# Side-chain edits in a helical minibinder against an Hpt domain

The starting design is a 64-residue minibinder that lays its first helix along an Hpt domain protein from *Oleidesulfovibrio*, with its second helix adding a few contacts.

Target: MATRPMELPVFAPDEAAQHLGLRREDVLYLAGMFLQDVKAWRETLETVAVQPDLLRAAAHRLKGEAANLGAQALRAAAFALESAILSGSCRVQTEELRLALLAELEAFAQEMHDGWQGKEAGVSKVTD

Starting design: MTEAERKEIEGWIRSLRYKAAIIRILERYVDDGYPAVREVLAELYRDFISDLEDLIRLLERAEQ

Predicted starting complex, target first:
Amino acid sequence: MATRPMELPVFAPDEAAQHLGLRREDVLYLAGMFLQDVKAWRETLETVAVQPDLLRAAAHRLKGEAANLGAQALRAAAFALESAILSGSCRVQTEELRLALLAELEAFAQEMHDGWQGKEAGVSKVTD
Amino acid sequence: MTEAERKEIEGWIRSLRYKAAIIRILERYVDDGYPAVREVLAELYRDFISDLEDLIRLLERAEQ
Repeated sequence: MATRPMELPVFAPDEAAQHLGLRREDVLYLAGMFLQDVKAWRETLETVAVQPDLLRAAAHRLKGEAANLGAQALRAAAFALESAILSGSCRVQTEELRLALLAELEAFAQEMHDGWQGKEAGVSKVTD
Repeated sequence: MTEAERKEIEGWIRSLRYKAAIIRILERYVDDGYPAVREVLAELYRDFISDLEDLIRLLERAEQ
């Protein structure tokens, strides 16, 4: 089985903290707030799926929020969807990118849940 | 107003709340002299205004 190179991180809190000028715990707090909105983002992306202008706007906003969280894979998926709509890509390609964005949203949610559980195992320690 | 427009409005409100929360945290650090904070705040204020303008436009369209 081939091992692929590392893809973009699902969640890179230390890089986000450095970029924003925040402490790591502040980024974790913001990620927790965003996690409360994951269901609402999923519903938005589903509801606007066939309306390109609204879908592009949603992708654009999610790209910005993901950038501030260090959710690099999520940001890349949102950027790809936004770019595809702006360049006039067909509905098949756009739908594939929307589904990929939804998958990255769920991956972020899973990573935050794993990080929450890892908190009890000392994941919040400097040894990260 | 359509259901898609309703969900879009709800999404913009959530985005504004999220950015407001980041702004509130960053403002706590502005007095500590952390130099990156000013640049990030300026970017977030611009994005906040942009989100607000998009929300207003959507609401104006819904009001007709």

Helix 1 runs from target Thr47 and Leu54, past Arg61 and Glu65, to the loop around Leu22. All structures and outcomes here are computational predictions, not laboratory measurements.

## The middle of helix 1

Design 1 makes the edit W12Y, replacing a tryptophan that rests on target Ala57 and Arg61. It ranks higher and becomes the running best. Tyrosine keeps the Arg61 contact but leaves Ala57. The smaller ring may fit more easily, though the contacts alone do not explain the gain.

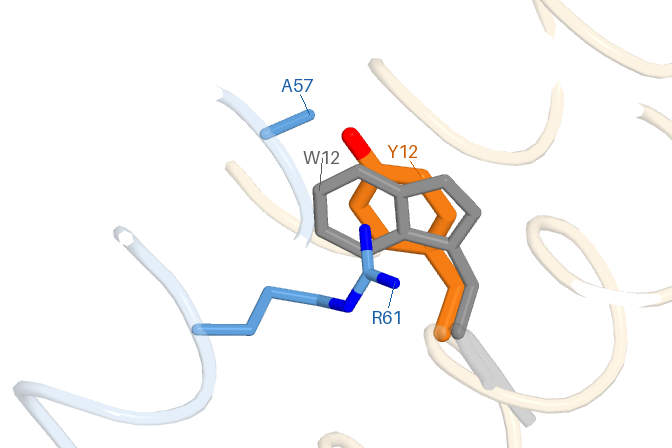
W12Y beside target Ala57 and Arg61, with the old side chain gray, the new one orange and target residues blue. Each close-up shows one of several predicted models, with close polar atoms joined by dashes; the text counts only contacts that most of the models share.

Design 2 combines Y12K and A21L, at positions touching target Arg61 and Met33, respectively. It ranks far lower and is discarded. No reliable binding arrangement is predicted. Lysine might repel Arg61, or leucine might crowd Met33.

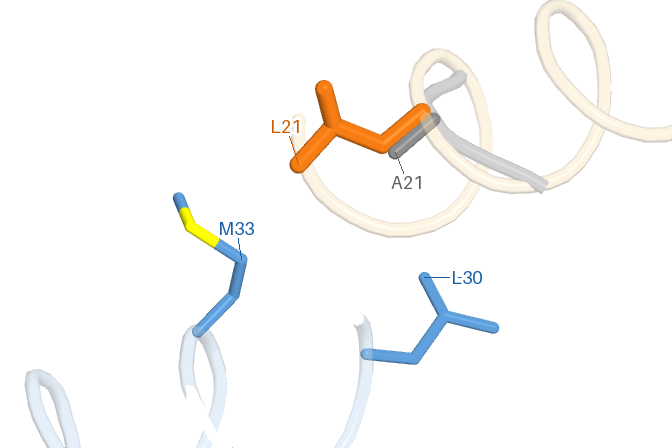
A21L with target Leu30 and Met33.

In design 3, S15A changes a serine grazing target Arg61 and Glu65, and V40I enlarges a valine lying against target Leu20. Computed binding goes down, so neither is kept. Both positions retain their partners, leaving the cause unclear, although alanine has no hydroxyl to offer its charged neighbors.

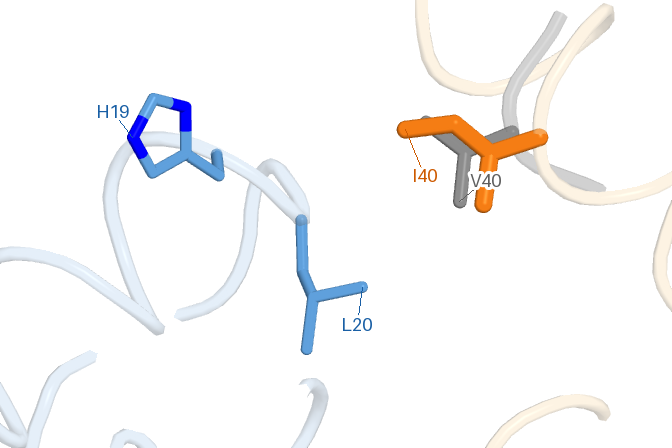
V40I with target His19 and Leu20.

Design 4 changes the same serine with S15D and adds Y18Q, where tyrosine leans on target Glu65. The pair is predicted to boost binding greatly, and both edits carry forward. Binder Gln18 hydrogen-bonds to target Asn68 and the Glu65 backbone. Binder Asp15 meets target Arg61 and forms a backbone-mediated hydrogen bond with Glu65, despite their like charges. These polar contacts plausibly suit this polar patch.

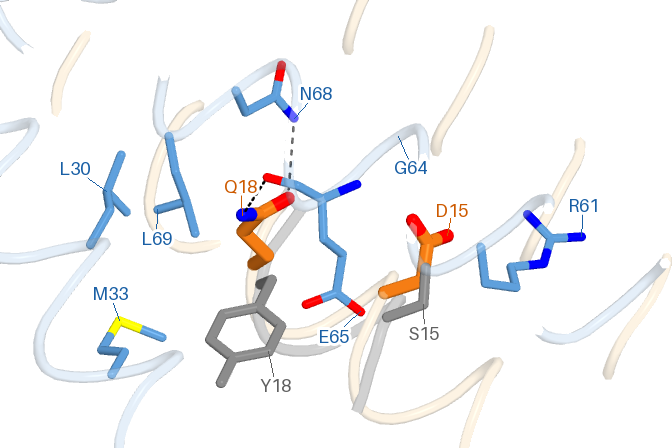
Y18Q and S15D with target residues including Arg61, Glu65 and Asn68.

Design 5 replaces that hydrogen-bonding glutamine through Q18R. Its other edit, Y29F, alters a tyrosine that contacts target Leu22 and Arg23 and hydrogen-bonds to Asp26. The design underperforms severely in silico and is dropped. No dependable placement emerges; arginine may fit poorly, or the missing hydroxyl may matter.

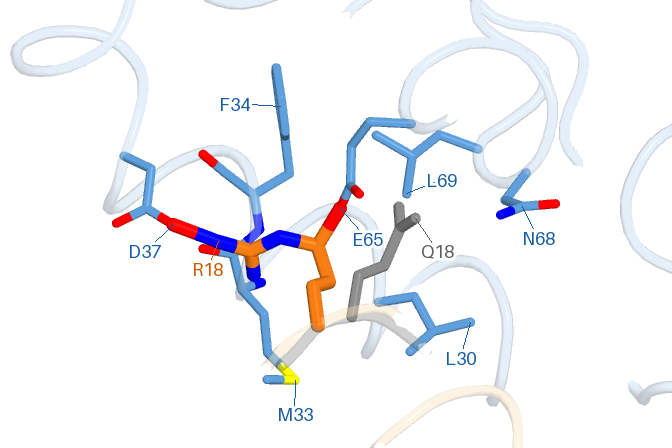
Q18R with target residues including Leu30, Phe34, Glu65 and Asn68.

## The flanks of the central site

Design 6 pairs R14M with L44F. The arginine lies along target Asp37, Ala40 and Trp41 and hydrogen-bonds to Thr44, while the leucine has no lasting target contact. Computed binding goes up, making this the running best. Methionine keeps the packing without the hydrogen bond, and phenylalanine reaches target Leu20 and Asn68. Better nonpolar coverage at either site could be responsible.

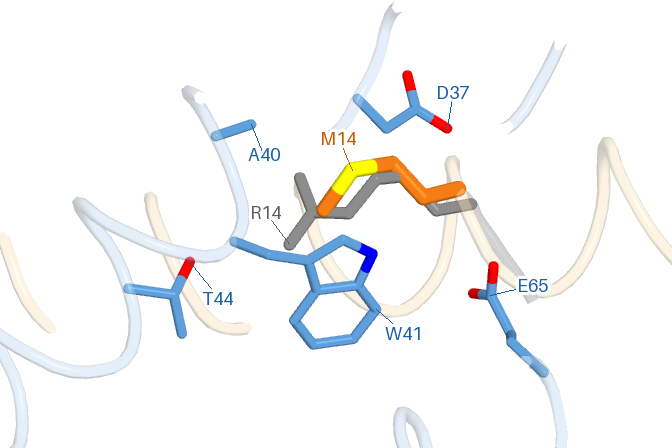
R14M with target Asp37, Ala40, Trp41, Thr44 and Glu65.

In design 7, E10D shortens a glutamate brushing target Ala40 and Thr44, and A21V enlarges the alanine on target Met33. The ranking holds level, and the running best stands. Aspartate loses touch, while valine adds target Tyr29 and Leu30. A small branched side chain apparently fits here without a net benefit.

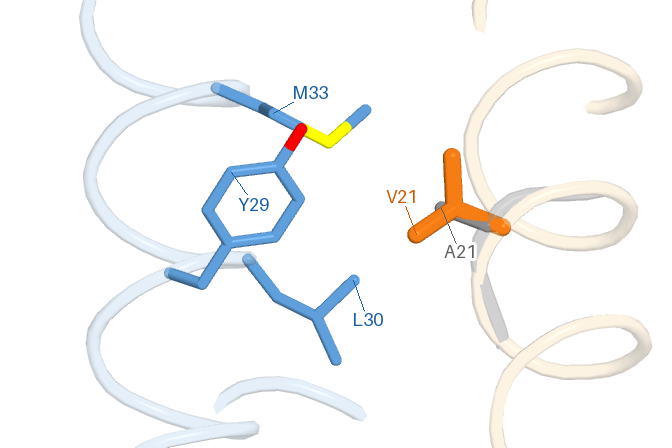
A21V with target Tyr29, Leu30 and Met33.

Design 8 introduces E8W and R28W. The glutamate only skims target Leu54 and Arg61, and the arginine forms a salt bridge with target Asp26 near Arg23. This design ranks lower and is set aside. Binder Trp8 contacts target Leu54 and Ala57, whereas binder Trp28 finds no steady partner. Bulk at either position may be unwelcome.

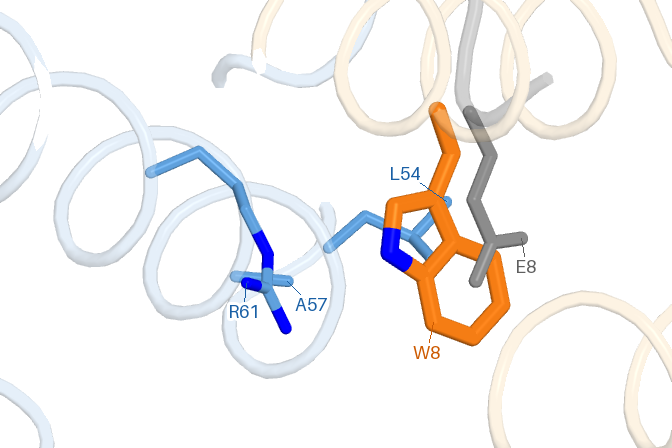
E8W with target Leu54, Ala57 and Arg61.

Design 9 trims the same glutamate with E8A and adds D32N, at a position without persistent target contact. It outperforms the running best in silico and replaces it. Alanine just reaches target Leu54, and asparagine remains unengaged. Binder Tyr12 now meets target Ala57, so a small residue 8 may help the helix settle, although removing negative charge could also contribute.

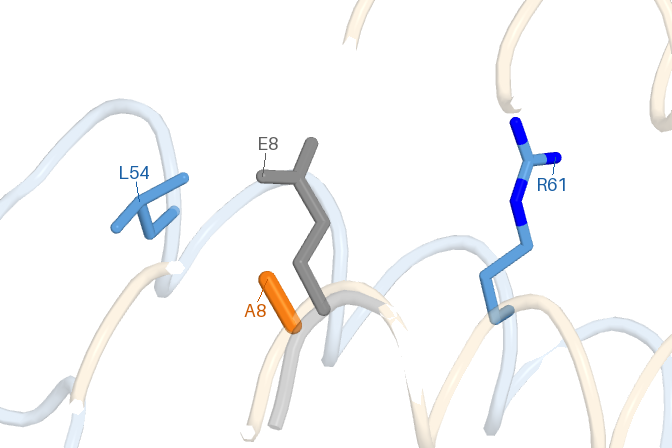
E8A with target Leu54 and Arg61.

## Around target Thr47 and Arg61

Design 10 applies E3L, to a glutamate grazing target Thr47, and R28F, to an arginine now lacking steady target contact. Computed binding is essentially unchanged, and neither edit is retained. Leucine settles on Thr47 while phenylalanine stays unengaged, suggesting little return from hydrophobic groups at these edges.

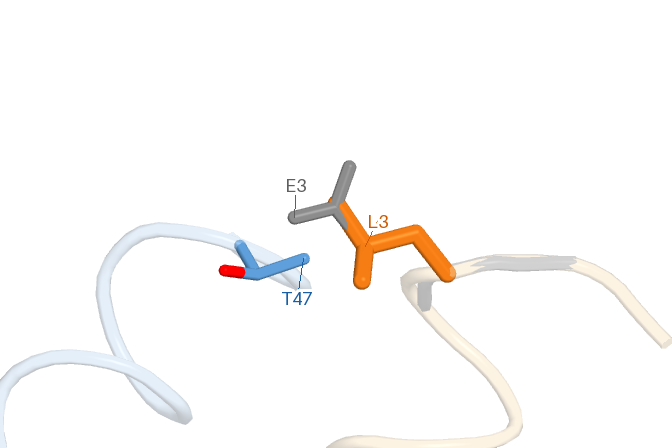
E3L with target Thr47.

The single edit in design 11, D51T, replaces an aspartate salt-bridged to target Arg61. The design ranks about equally and is not adopted. Threonine hydrogen-bonds to the same arginine, so a neutral polar partner seems sufficient.

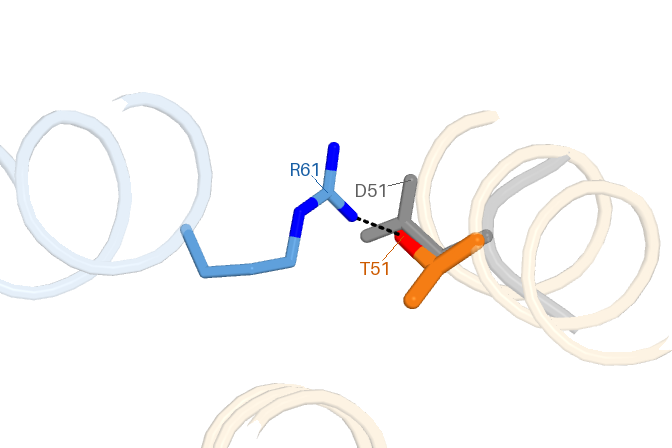
D51T with target Arg61.

Design 12 combines G11S, D15T and R28S. The glycine lies lightly against target Trp41 and Arg61, the aspartate contacts Arg61 and Glu65, and the arginine has no steady partner. Together the edits are predicted to boost binding, and all carry forward. Binder Ser11 packs against target Trp41 and Thr44 and hydrogen-bonds to Arg61. Binder Thr15 touches target Arg61 and hydrogen-bonds to Glu65, while binder Ser28 stays free. Filling the space beside glycine and removing an acid near Glu65 are both plausible contributions.

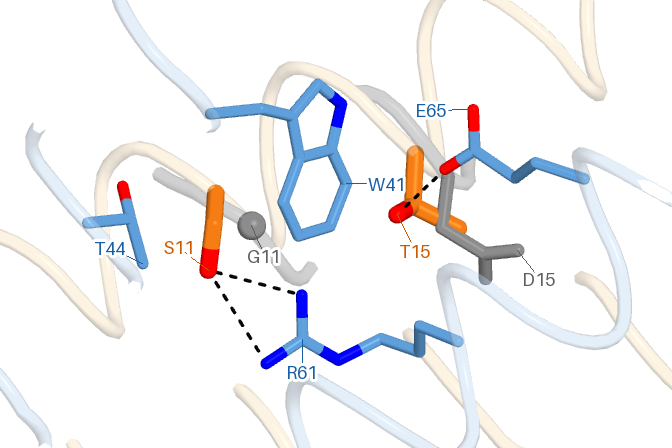
D15T and G11S with target Trp41, Thr44, Arg61 and Glu65.

## The target's Leu20–Leu22 region

Design 13 makes V40T, changing the valine against target Leu20. Computed binding barely moves, and valine stays. Threonine, similar in shape but more polar, touches Leu20 only lightly, implying that this contact contributes little.

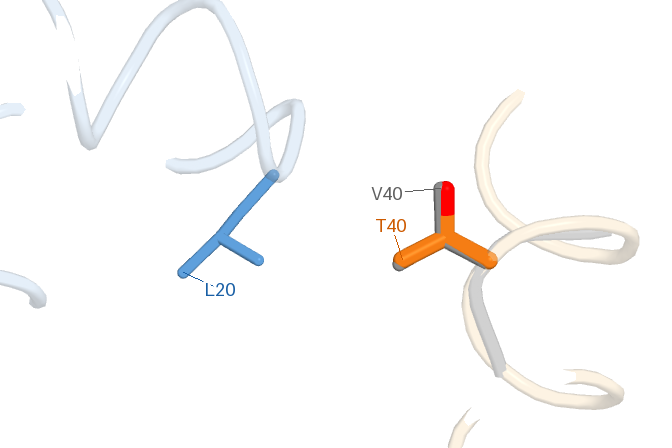
V40T with target Leu20.

In design 14, E3T and L26R replace residues resting on target Thr47 and Leu22, respectively. The combination is predicted to diminish binding and is dropped. Threonine scarcely reaches Thr47, while arginine keeps Leu22 and hydrogen-bonds to the target Gly21 backbone. Binder Val37 loses target Gly21 and binder Phe44 loses target Asn68, so the longer side chain may disturb neighboring packing.

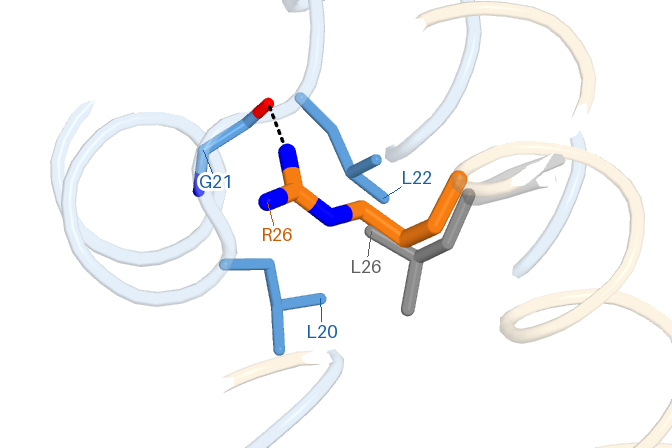
L26R with target Leu20, Gly21 and Leu22.

Design 15 repeats V40T at the Leu20 contact and adds I22G, removing a side chain that touches target Leu30 and Asn68. It ranks on a par with the running best, which remains in place. Threonine still meets Leu20, and glycine only grazes Leu30. Since V40T alone is neutral, the isoleucine appears dispensable here.

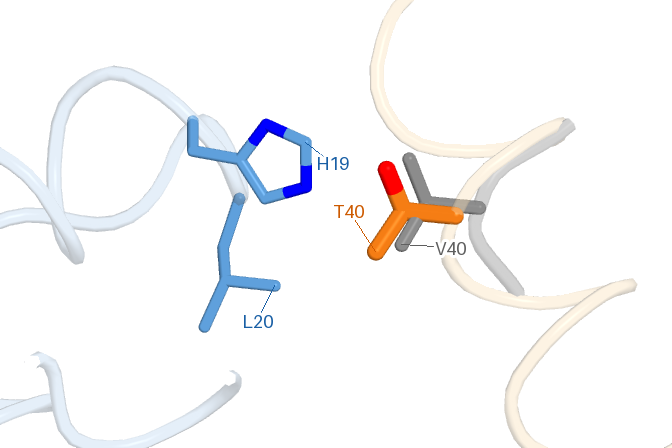
V40T with target His19 and Leu20.

Design 16 brings E3Q and L26W to the positions contacting target Thr47 and Leu22. It underperforms in silico and is not kept. Glutamine preserves the Thr47 contact, and tryptophan packs against target Leu20 and Leu22, hydrogen-bonding to the Leu20 backbone. Binder Val37 again loses target Gly21, and binder Ile25 loses target Leu22. Crowding at position 26 would fit both this result and design 14, though each also edits position 3.

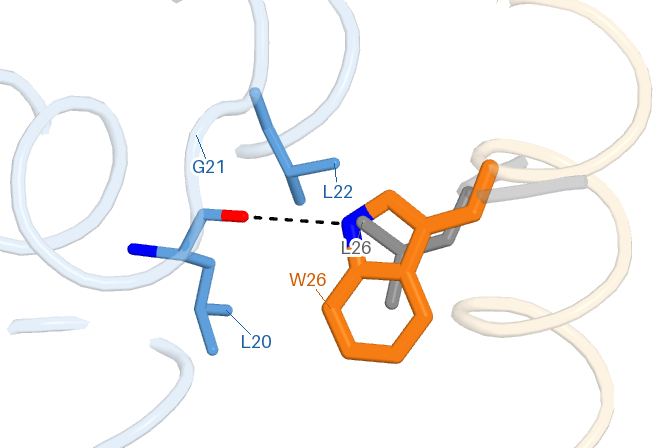
L26W with target Leu20, Gly21 and Leu22.

## The interface as a whole

Design 12 is the overall best, ranking far higher than the start, with a confidently predicted interface.

Final design: MTEAERKAIESYIMTLRQKAAIIRILESYVDNGYPAVREVLAEFYRDFISDLEDLIRLLERAEQ

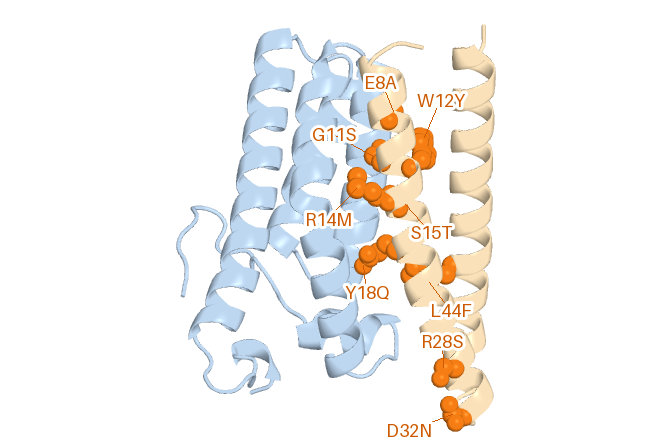
The final complex, with the target pale blue, the binder pale orange and side chains that differ from the start as orange spheres.

The predictions favor a compact, polar center on helix 1. Binder Ser11 and Thr15 hydrogen-bond to target Arg61 and Glu65, with Tyr12 alongside the arginine. Binder Gln18, in this design, hydrogen-bonds to the target Leu30 backbone and rests on Phe34.

Around that center, the favored designs place binder Met14 against target Trp41, a small residue 8 near Leu54, and Phe44 against Leu20 and Asn68. Binder Leu26 and Tyr29 cover target Leu22, with the tyrosine also hydrogen-bonding to Arg23 and Asp26. Binder positions 22, 40 and 51 tolerate the smaller or neutral polar replacements tested.

The predictions argue against tryptophan at binder position 8 and against longer or bulkier side chains at 26, and most strongly against Y12K with A21L and Q18R with Y29F. Because these edits come in pairs, the warnings about individual residues remain tentative.